Student: How does the starting design sit on its target? The target is a bacterial 7,8-dihydroneopterin aldolase: MEAKLKLENIEIYAYHGCLEHERKVGNRFRVDFECVYPALSAATSDNLQDALDYSQIYALITREMAQSSNLLENVTYRILNAVRNEFPLITNASVTVAKYNPPLGGQVFASSITMSF

The binder is a nanobody, numbered straight along its chain: DVQLVESGGGLVQPGGSLRLSCAASGRTLSDDTVGWFRQAPGKEREFVVAIYWNGRTFDAVSLEGRFTISRDNAKNTVYLQINSLRPEDTAVYYCASGKGLRSGRRPREEGFDYWGQGTLVTVSS

Tutor: It engages through two loops. In CDR2, Tyr52, Trp53 and Arg56 rest against target Leu89, Arg56 hydrogen-bonds to the backbone of target Pro88, and Phe58 lies on that proline. In CDR3, Arg102 reaches target Ser41 and Asp50, Arg105 meets target Phe87, and Arg106 and Arg108 form salt bridges with target Glu86. All the structures and binding changes here are computed predictions, not observations.

Student: True or false: p.Leu101Gly strengthens binding. This CDR3 leucine has no lasting target contact.

Tutor: False; predicted binding gets much weaker, with no reliable placement on the target. Contacts don't explain it, though glycine may loosen the loop.

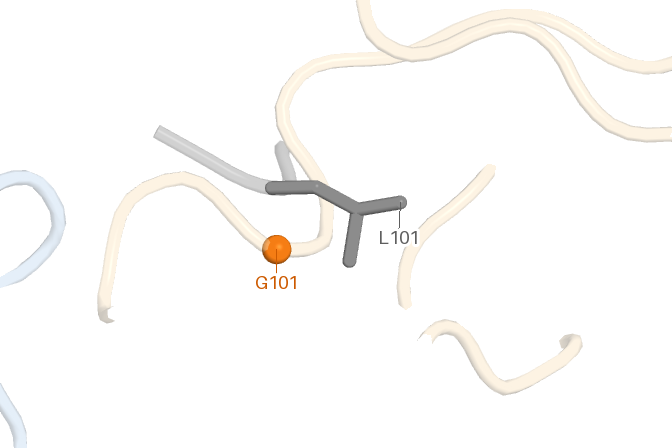
Close-up of p.Leu101Gly, with the old side chain gray and the new residue orange; target residues, blue elsewhere, are too distant to appear. In every panel, a dashed line is a polar contact in that particular model; the description keeps to bonds found in a majority of the models.

Student: True or false: p.Tyr52Trp, p.Arg102Lys and p.Arg106Tyr together would boost affinity. Tyr52 touches target Leu89, Arg102 meets Ser41 and Asp50, and Arg106 holds Glu86 and Pro88.

Tutor: False; predicted affinity drops sharply, and the binding position becomes uncertain. Tyrosine cannot keep the salt bridge to target Glu86, but any of the mutations could contribute.

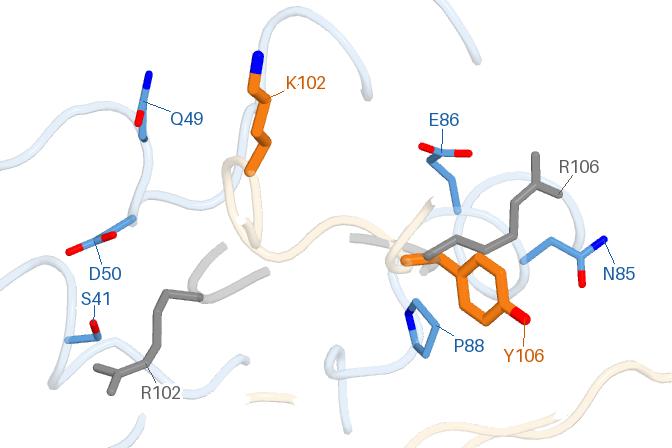
Close-up of p.Arg102Lys and p.Arg106Tyr, overlaid on the earlier pose, near target Ser41, Asp50 and Glu86.

Student: I'm thinking about p.Leu101Gly with p.Gly104Tyr, both in CDR3. Leu101 makes no stable contact, and Gly104 only grazes target residues Glu86 to Leu89. Worth it?

Tutor: Probably, yes. A gain in binding is predicted, and this becomes the working design. Tyr104 nestles against target Tyr37, Pro38, Ala51, Leu52 and Leu89 and hydrogen-bonds to the Pro38 backbone. Gly101 skims target Gln49 and Asp50, while Arg102 stops resting on Asp50. Since p.Leu101Gly alone fares badly, the tyrosine probably drives the gain, covering a largely hydrophobic patch that glycine cannot fill.

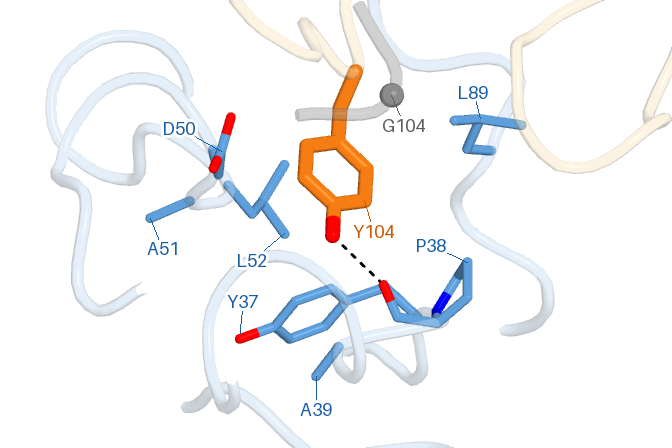
Close-up of p.Gly104Tyr among target Tyr37, Pro38, Ala51, Leu52 and Leu89.

Student: Does p.Tyr52Ala hurt binding? That CDR2 ring lies against target Leu89.

Tutor: Yes, it hurts predicted binding badly, and no dependable complex emerges. Alanine is probably too small to cover the leucine or support the neighbouring loop residues.

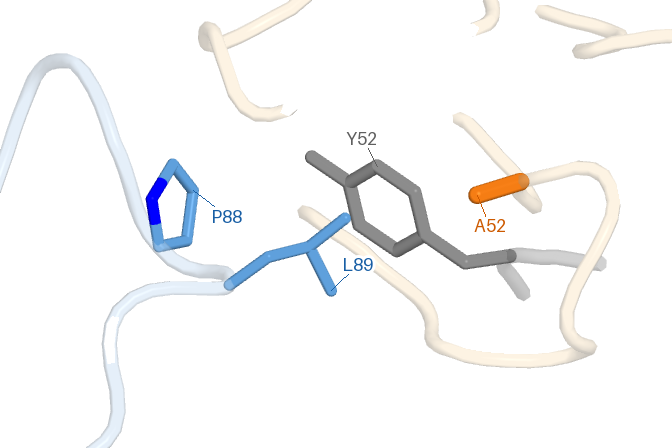
Close-up of p.Tyr52Ala beside target Pro88 and Leu89.

Student: Do p.Phe58Arg, p.Tyr104Val and p.Arg108Pro favour binding or disfavour it? Phe58 sits on target Pro88, Tyr104 fills the patch around Leu52, and Arg108 pairs with Glu86.

Tutor: They strongly disfavour it in the prediction, leaving the pose unresolved. Two aromatic rings and a salt-bridging charge go at once, so the blame can't be divided.

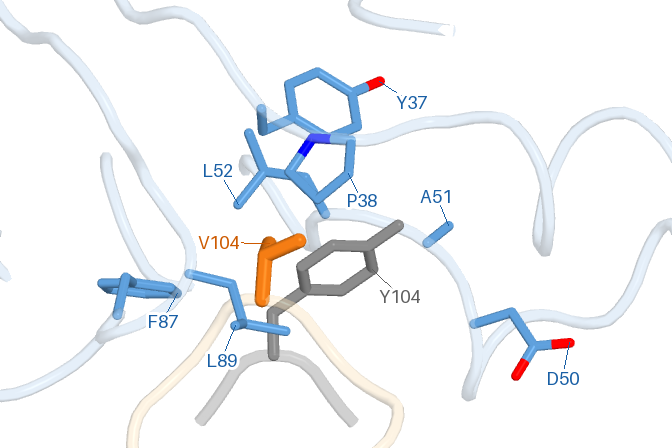
Close-up of p.Tyr104Val near target Tyr37, Pro38, Leu52 and Leu89.

Student: True or false: p.Phe58Tyr, at the CDR2 contact with target Pro88, strengthens binding.

Tutor: True, predicted binding improves, and Tyr58 joins the working design. The ring still lies on Pro88, and binder Arg106 shows the salt bridge to target Glu86 seen at the start. Aromatic rings pair well with proline, but no new contact by the hydroxyl explains the gain.

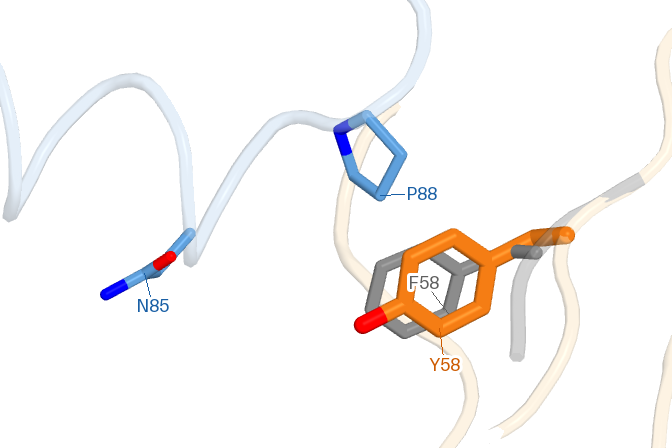
Close-up of p.Phe58Tyr beside target Asn85 and Pro88.

Student: True or false: p.Tyr104Arg would boost affinity. The tyrosine covers the target's Leu52 patch and bonds to its Pro38 backbone.

Tutor: False; predicted affinity falls steeply, with no trustworthy pose. A flexible, charged side chain probably suits this nonpolar surface poorly.

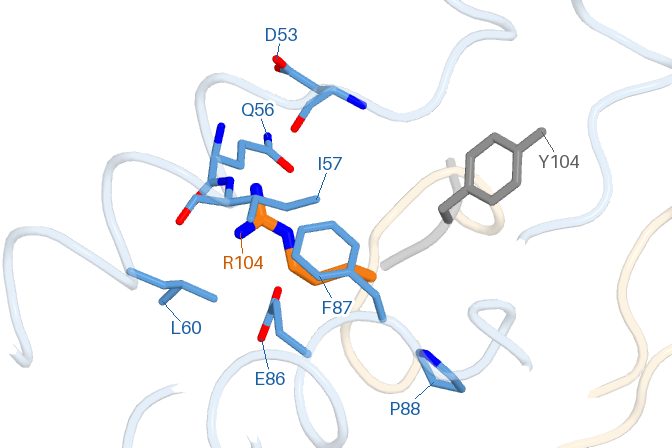
Close-up of p.Tyr104Arg, overlaid on the earlier pose, near target Asp53, Gln56, Glu86 and Phe87.

Student: What about p.Tyr104Leu, putting an aliphatic side chain against that same patch? Worth it?

Tutor: Probably not; binding is predicted to fall. Leu104 keeps target Tyr37, Leu52 and Leu89 but loses Ala51 and Pro38, hydrogen bond included. Binder Arg105 gains a hydrogen bond to target Gln56, while Arg102 trades its bond to target Ser41 for simple contact. Hydrophobicity seems to do only part of the job without tyrosine's reach.

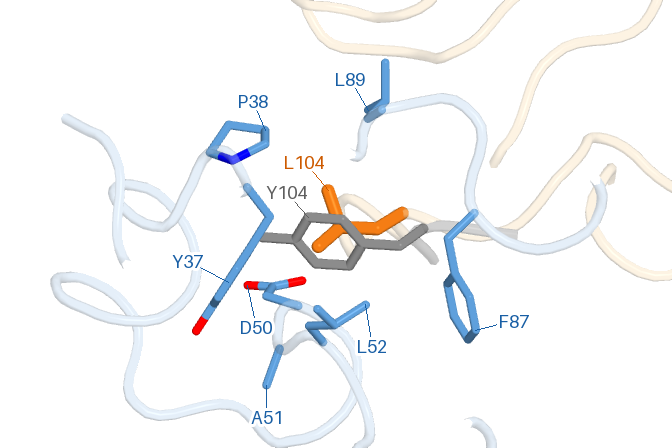
Close-up of p.Tyr104Leu among target Tyr37, Pro38, Leu52 and Leu89.

Student: Does p.Tyr58Arg hurt binding? Tyr58 rests on target Pro88.

Tutor: Yes, predicted binding weakens. Arg58 still touches Pro88 and even adds a hydrogen bond to target Asn85. That bond may not repay the loss of a rigid, flat ring against the proline.

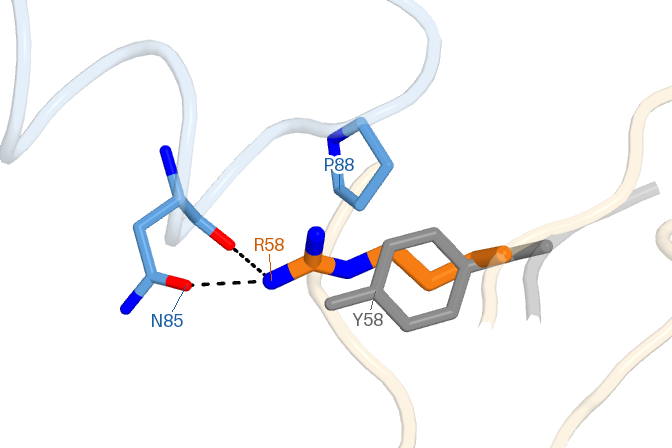
Close-up of p.Tyr58Arg beside target Asn85 and Pro88.

Student: Does p.Gly101Phe favour binding or disfavour it? The glycine just brushes target Gln49.

Tutor: It disfavours it, by a wide predicted margin. Phe101 finds no lasting partner, although binder Tyr104 gains a hydrogen bond to the target's Asp50 backbone and Arg105 gains one to Gln56. Those contacts don't explain the fall. Perhaps, with Tyr104 in place, the loop needs a shape that glycine permits.

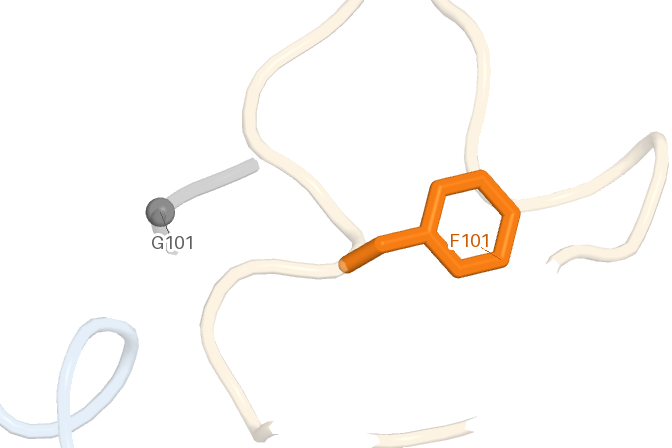
Close-up of p.Gly101Phe, with the old binder overlaid on the new pose and no target residue near enough to draw.

Student: True or false: p.Lys99Ser, p.Arg102Lys and p.Arg105Asn, all in CDR3, strengthen binding. Lys99 has no stable contact, Arg102 bonds to target Ser41, and Arg105 touches Gln56 and Phe87 and forms a salt bridge with Glu86.

Tutor: True, binding is predicted to improve, and all three enter the working design. Ser99 has no stable contact either. Lys102 lies against target Ser41 and Asp50, and its backbone hydrogen-bonds to Asp50 and to the Gln49 backbone. Asn105 bonds to target Gln56 and Glu86 while still touching Phe87. Shorter side chains may let the loop seat closer, but no mutation can be credited separately.

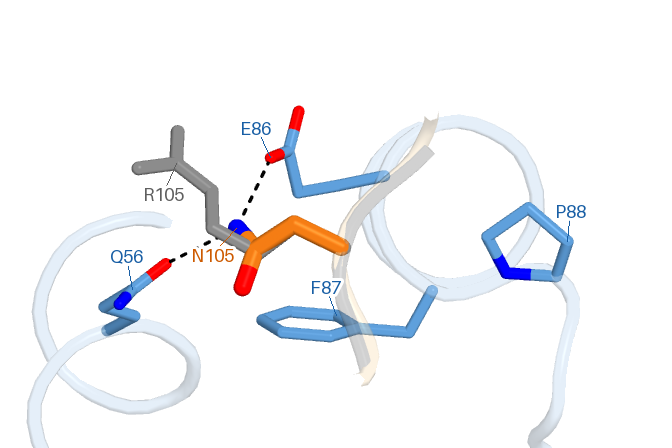
Close-up of p.Arg105Asn near target Gln56, Glu86, Phe87 and Pro88.

Student: True or false: p.Tyr52Trp, p.Tyr58Asn and p.Tyr104Trp would boost affinity. These tyrosines cover target Leu89, Pro88 and the Leu52 patch, respectively.

Tutor: False; predicted affinity goes far down, and the binder has no convincing placement. The tryptophans may crowd their sites, or asparagine may leave the proline uncovered; this variant can't distinguish those explanations.

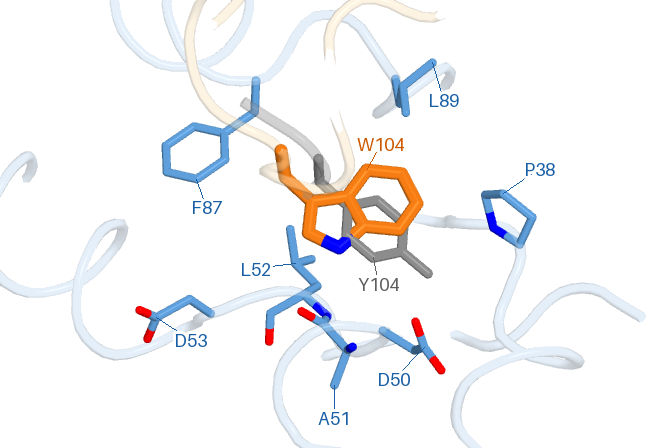
Close-up of p.Tyr104Trp near target Pro38, Ala51, Leu52 and Leu89.

Student: I'm considering p.Lys102Gln with p.Asn105Leu. Lys102 meets target Ser41, Gln49 and Asp50, and Asn105 bonds to Gln56 and Glu86 beside Phe87. Worth it?

Tutor: Probably not; a large loss is predicted. Gln102 retains only the backbone bond to target Gln49. Leu105 touches target Gln56 and Phe87, but its side chain cannot hydrogen-bond. Losing the charge near Asp50, the polar links at 105, or both could account for it.

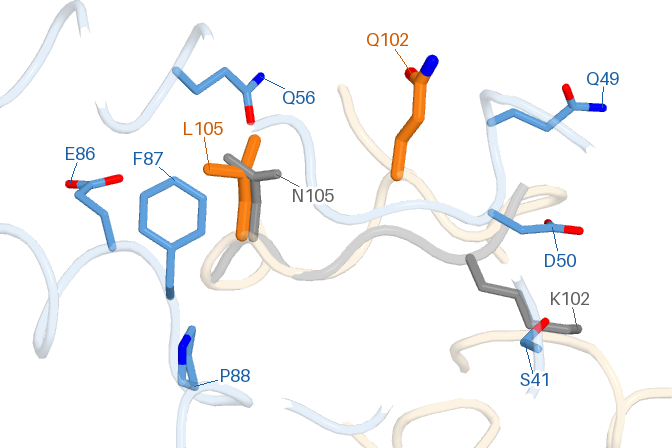
Close-up of p.Lys102Gln and p.Asn105Leu near target Ser41, Gln49, Asp50, Gln56 and Glu86.

Student: Do p.Trp53Leu, p.Tyr104Met and p.Arg108Lys hurt binding? Trp53 now bonds to target Ser41 as well as touching Leu89, Tyr104 fills its patch, and Arg108 pairs with Glu86.

Tutor: Yes, severely in the prediction, which yields no secure pose. Lysine keeps the charge, but leucine and methionine each give up a ring and a hydrogen-bonding group. That is a plausible cause, though the effects aren't separated.

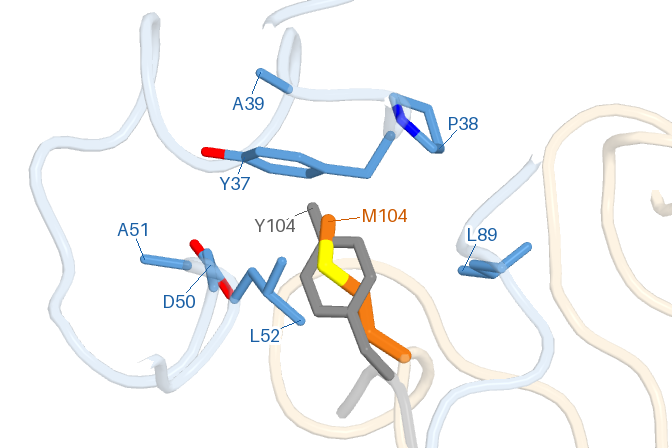
Close-up of p.Tyr104Met among target Tyr37, Pro38, Ala51, Leu52 and Leu89.

Student: Do p.Gly101Asp, p.Tyr104Phe and p.Asn105Ser favour binding or disfavour it? Gly101 skims target Gln49 and Asp50, Tyr104 covers its patch and bonds to Pro38, and Asn105 bonds to Gln56 and Glu86.

Tutor: They disfavour it heavily, as modelled. Phe104 touches the same residues as tyrosine but lacks the Pro38 bond. Ser105 only grazes the target, and Asp101 makes no lasting contact. Binder Lys102 also loses its backbone bonds, and Trp53 leaves target Leu89. Keeping the ring is apparently insufficient here, but the missing hydroxyl is only one suspect.

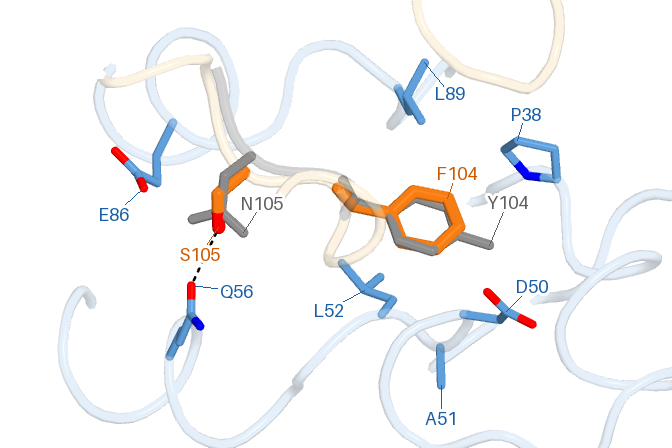
Close-up of p.Tyr104Phe and p.Asn105Ser near target Pro38, Leu52, Gln56 and Glu86.

Student: True or false: p.Tyr104Val on its own strengthens binding. The tyrosine spans target Tyr37, Pro38, Ala51, Leu52 and Leu89.

Tutor: False; predicted binding gets much weaker. Val104 reaches only the two leucines, and binder Lys102 loses its backbone bond to target Gln49 and its packing against Asp50. Valine seems too short for the patch, which may unsettle the nearby loop.

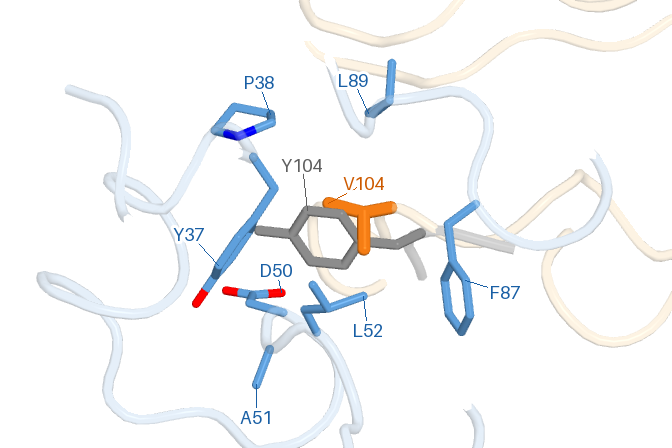
Close-up of p.Tyr104Val near target Tyr37, Pro38, Leu52 and Leu89.

Student: True or false: p.Lys102Arg with p.Tyr104Arg would boost affinity. Lys102 holds target Ser41, Gln49 and Asp50, and Tyr104 occupies the Leu52 patch.

Tutor: False; predicted affinity drops a long way, and the pose is unreliable. Arg104 is the likelier cause, since it also fares badly alone, whereas earlier working designs accommodate Arg102.

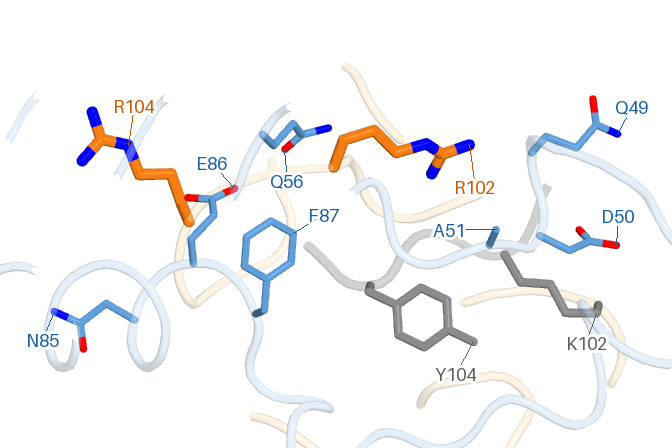
Close-up of p.Lys102Arg and p.Tyr104Arg, overlaid on the earlier pose, near target Gln49, Asp50, Gln56 and Glu86.

Student: Which design comes out best overall?

Tutor: The one carrying p.Phe58Tyr, p.Lys99Ser, p.Leu101Gly, p.Arg102Lys, p.Gly104Tyr and p.Arg105Asn. It is predicted to bind far better than the start, with a confidently modelled interface. Its sequence is: DVQLVESGGGLVQPGGSLRLSCAASGRTLSDDTVGWFRQAPGKEREFVVAIYWNGRTYDAVSLEGRFTISRDNAKNTVYLQINSLRPEDTAVYYCASGSGGKSYNRPREEGFDYWGQGTLVTVSS

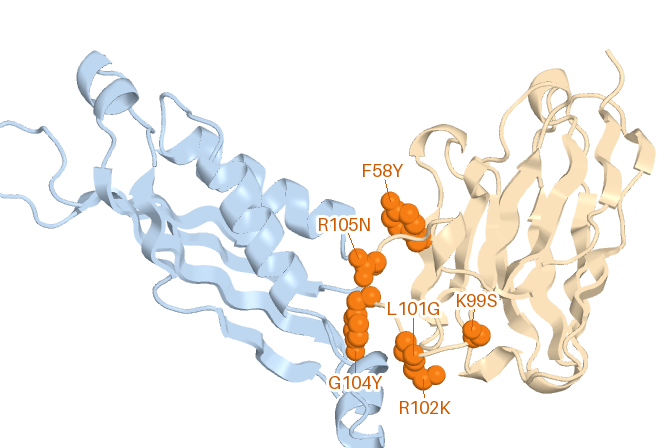
The whole final complex, with the target pale blue, the binder pale orange and side chains that differ from the start as orange spheres.

Student: So what does this target want from a binder?

Tutor: The predictions favour tyrosine at binder position 104, covering target Tyr37, Pro38, Ala51, Leu52 and Leu89 while bonding to the Pro38 backbone. They also favour aromatic cover from CDR2: Tyr52 and Trp53 on target Leu89, and Tyr58 on Pro88, with Arg56 bonding to that proline's backbone.

Around this core, the best design uses polar side chains: Lys102 beside target Ser41, Gln49 and Asp50, Asn105 linking Gln56 and Glu86, and Arg106 and Arg108 balancing Glu86's charge. Those positions change only in combinations, so their individual preferences are less certain.

The predictions argue against aliphatic or charged replacements at 104, alanine at 52, arginine at 58, and a bulky ring in place of Gly101, a glycine that appears useful only alongside Tyr104. An extra hydrogen bond is not expected to make up for a poorer fit.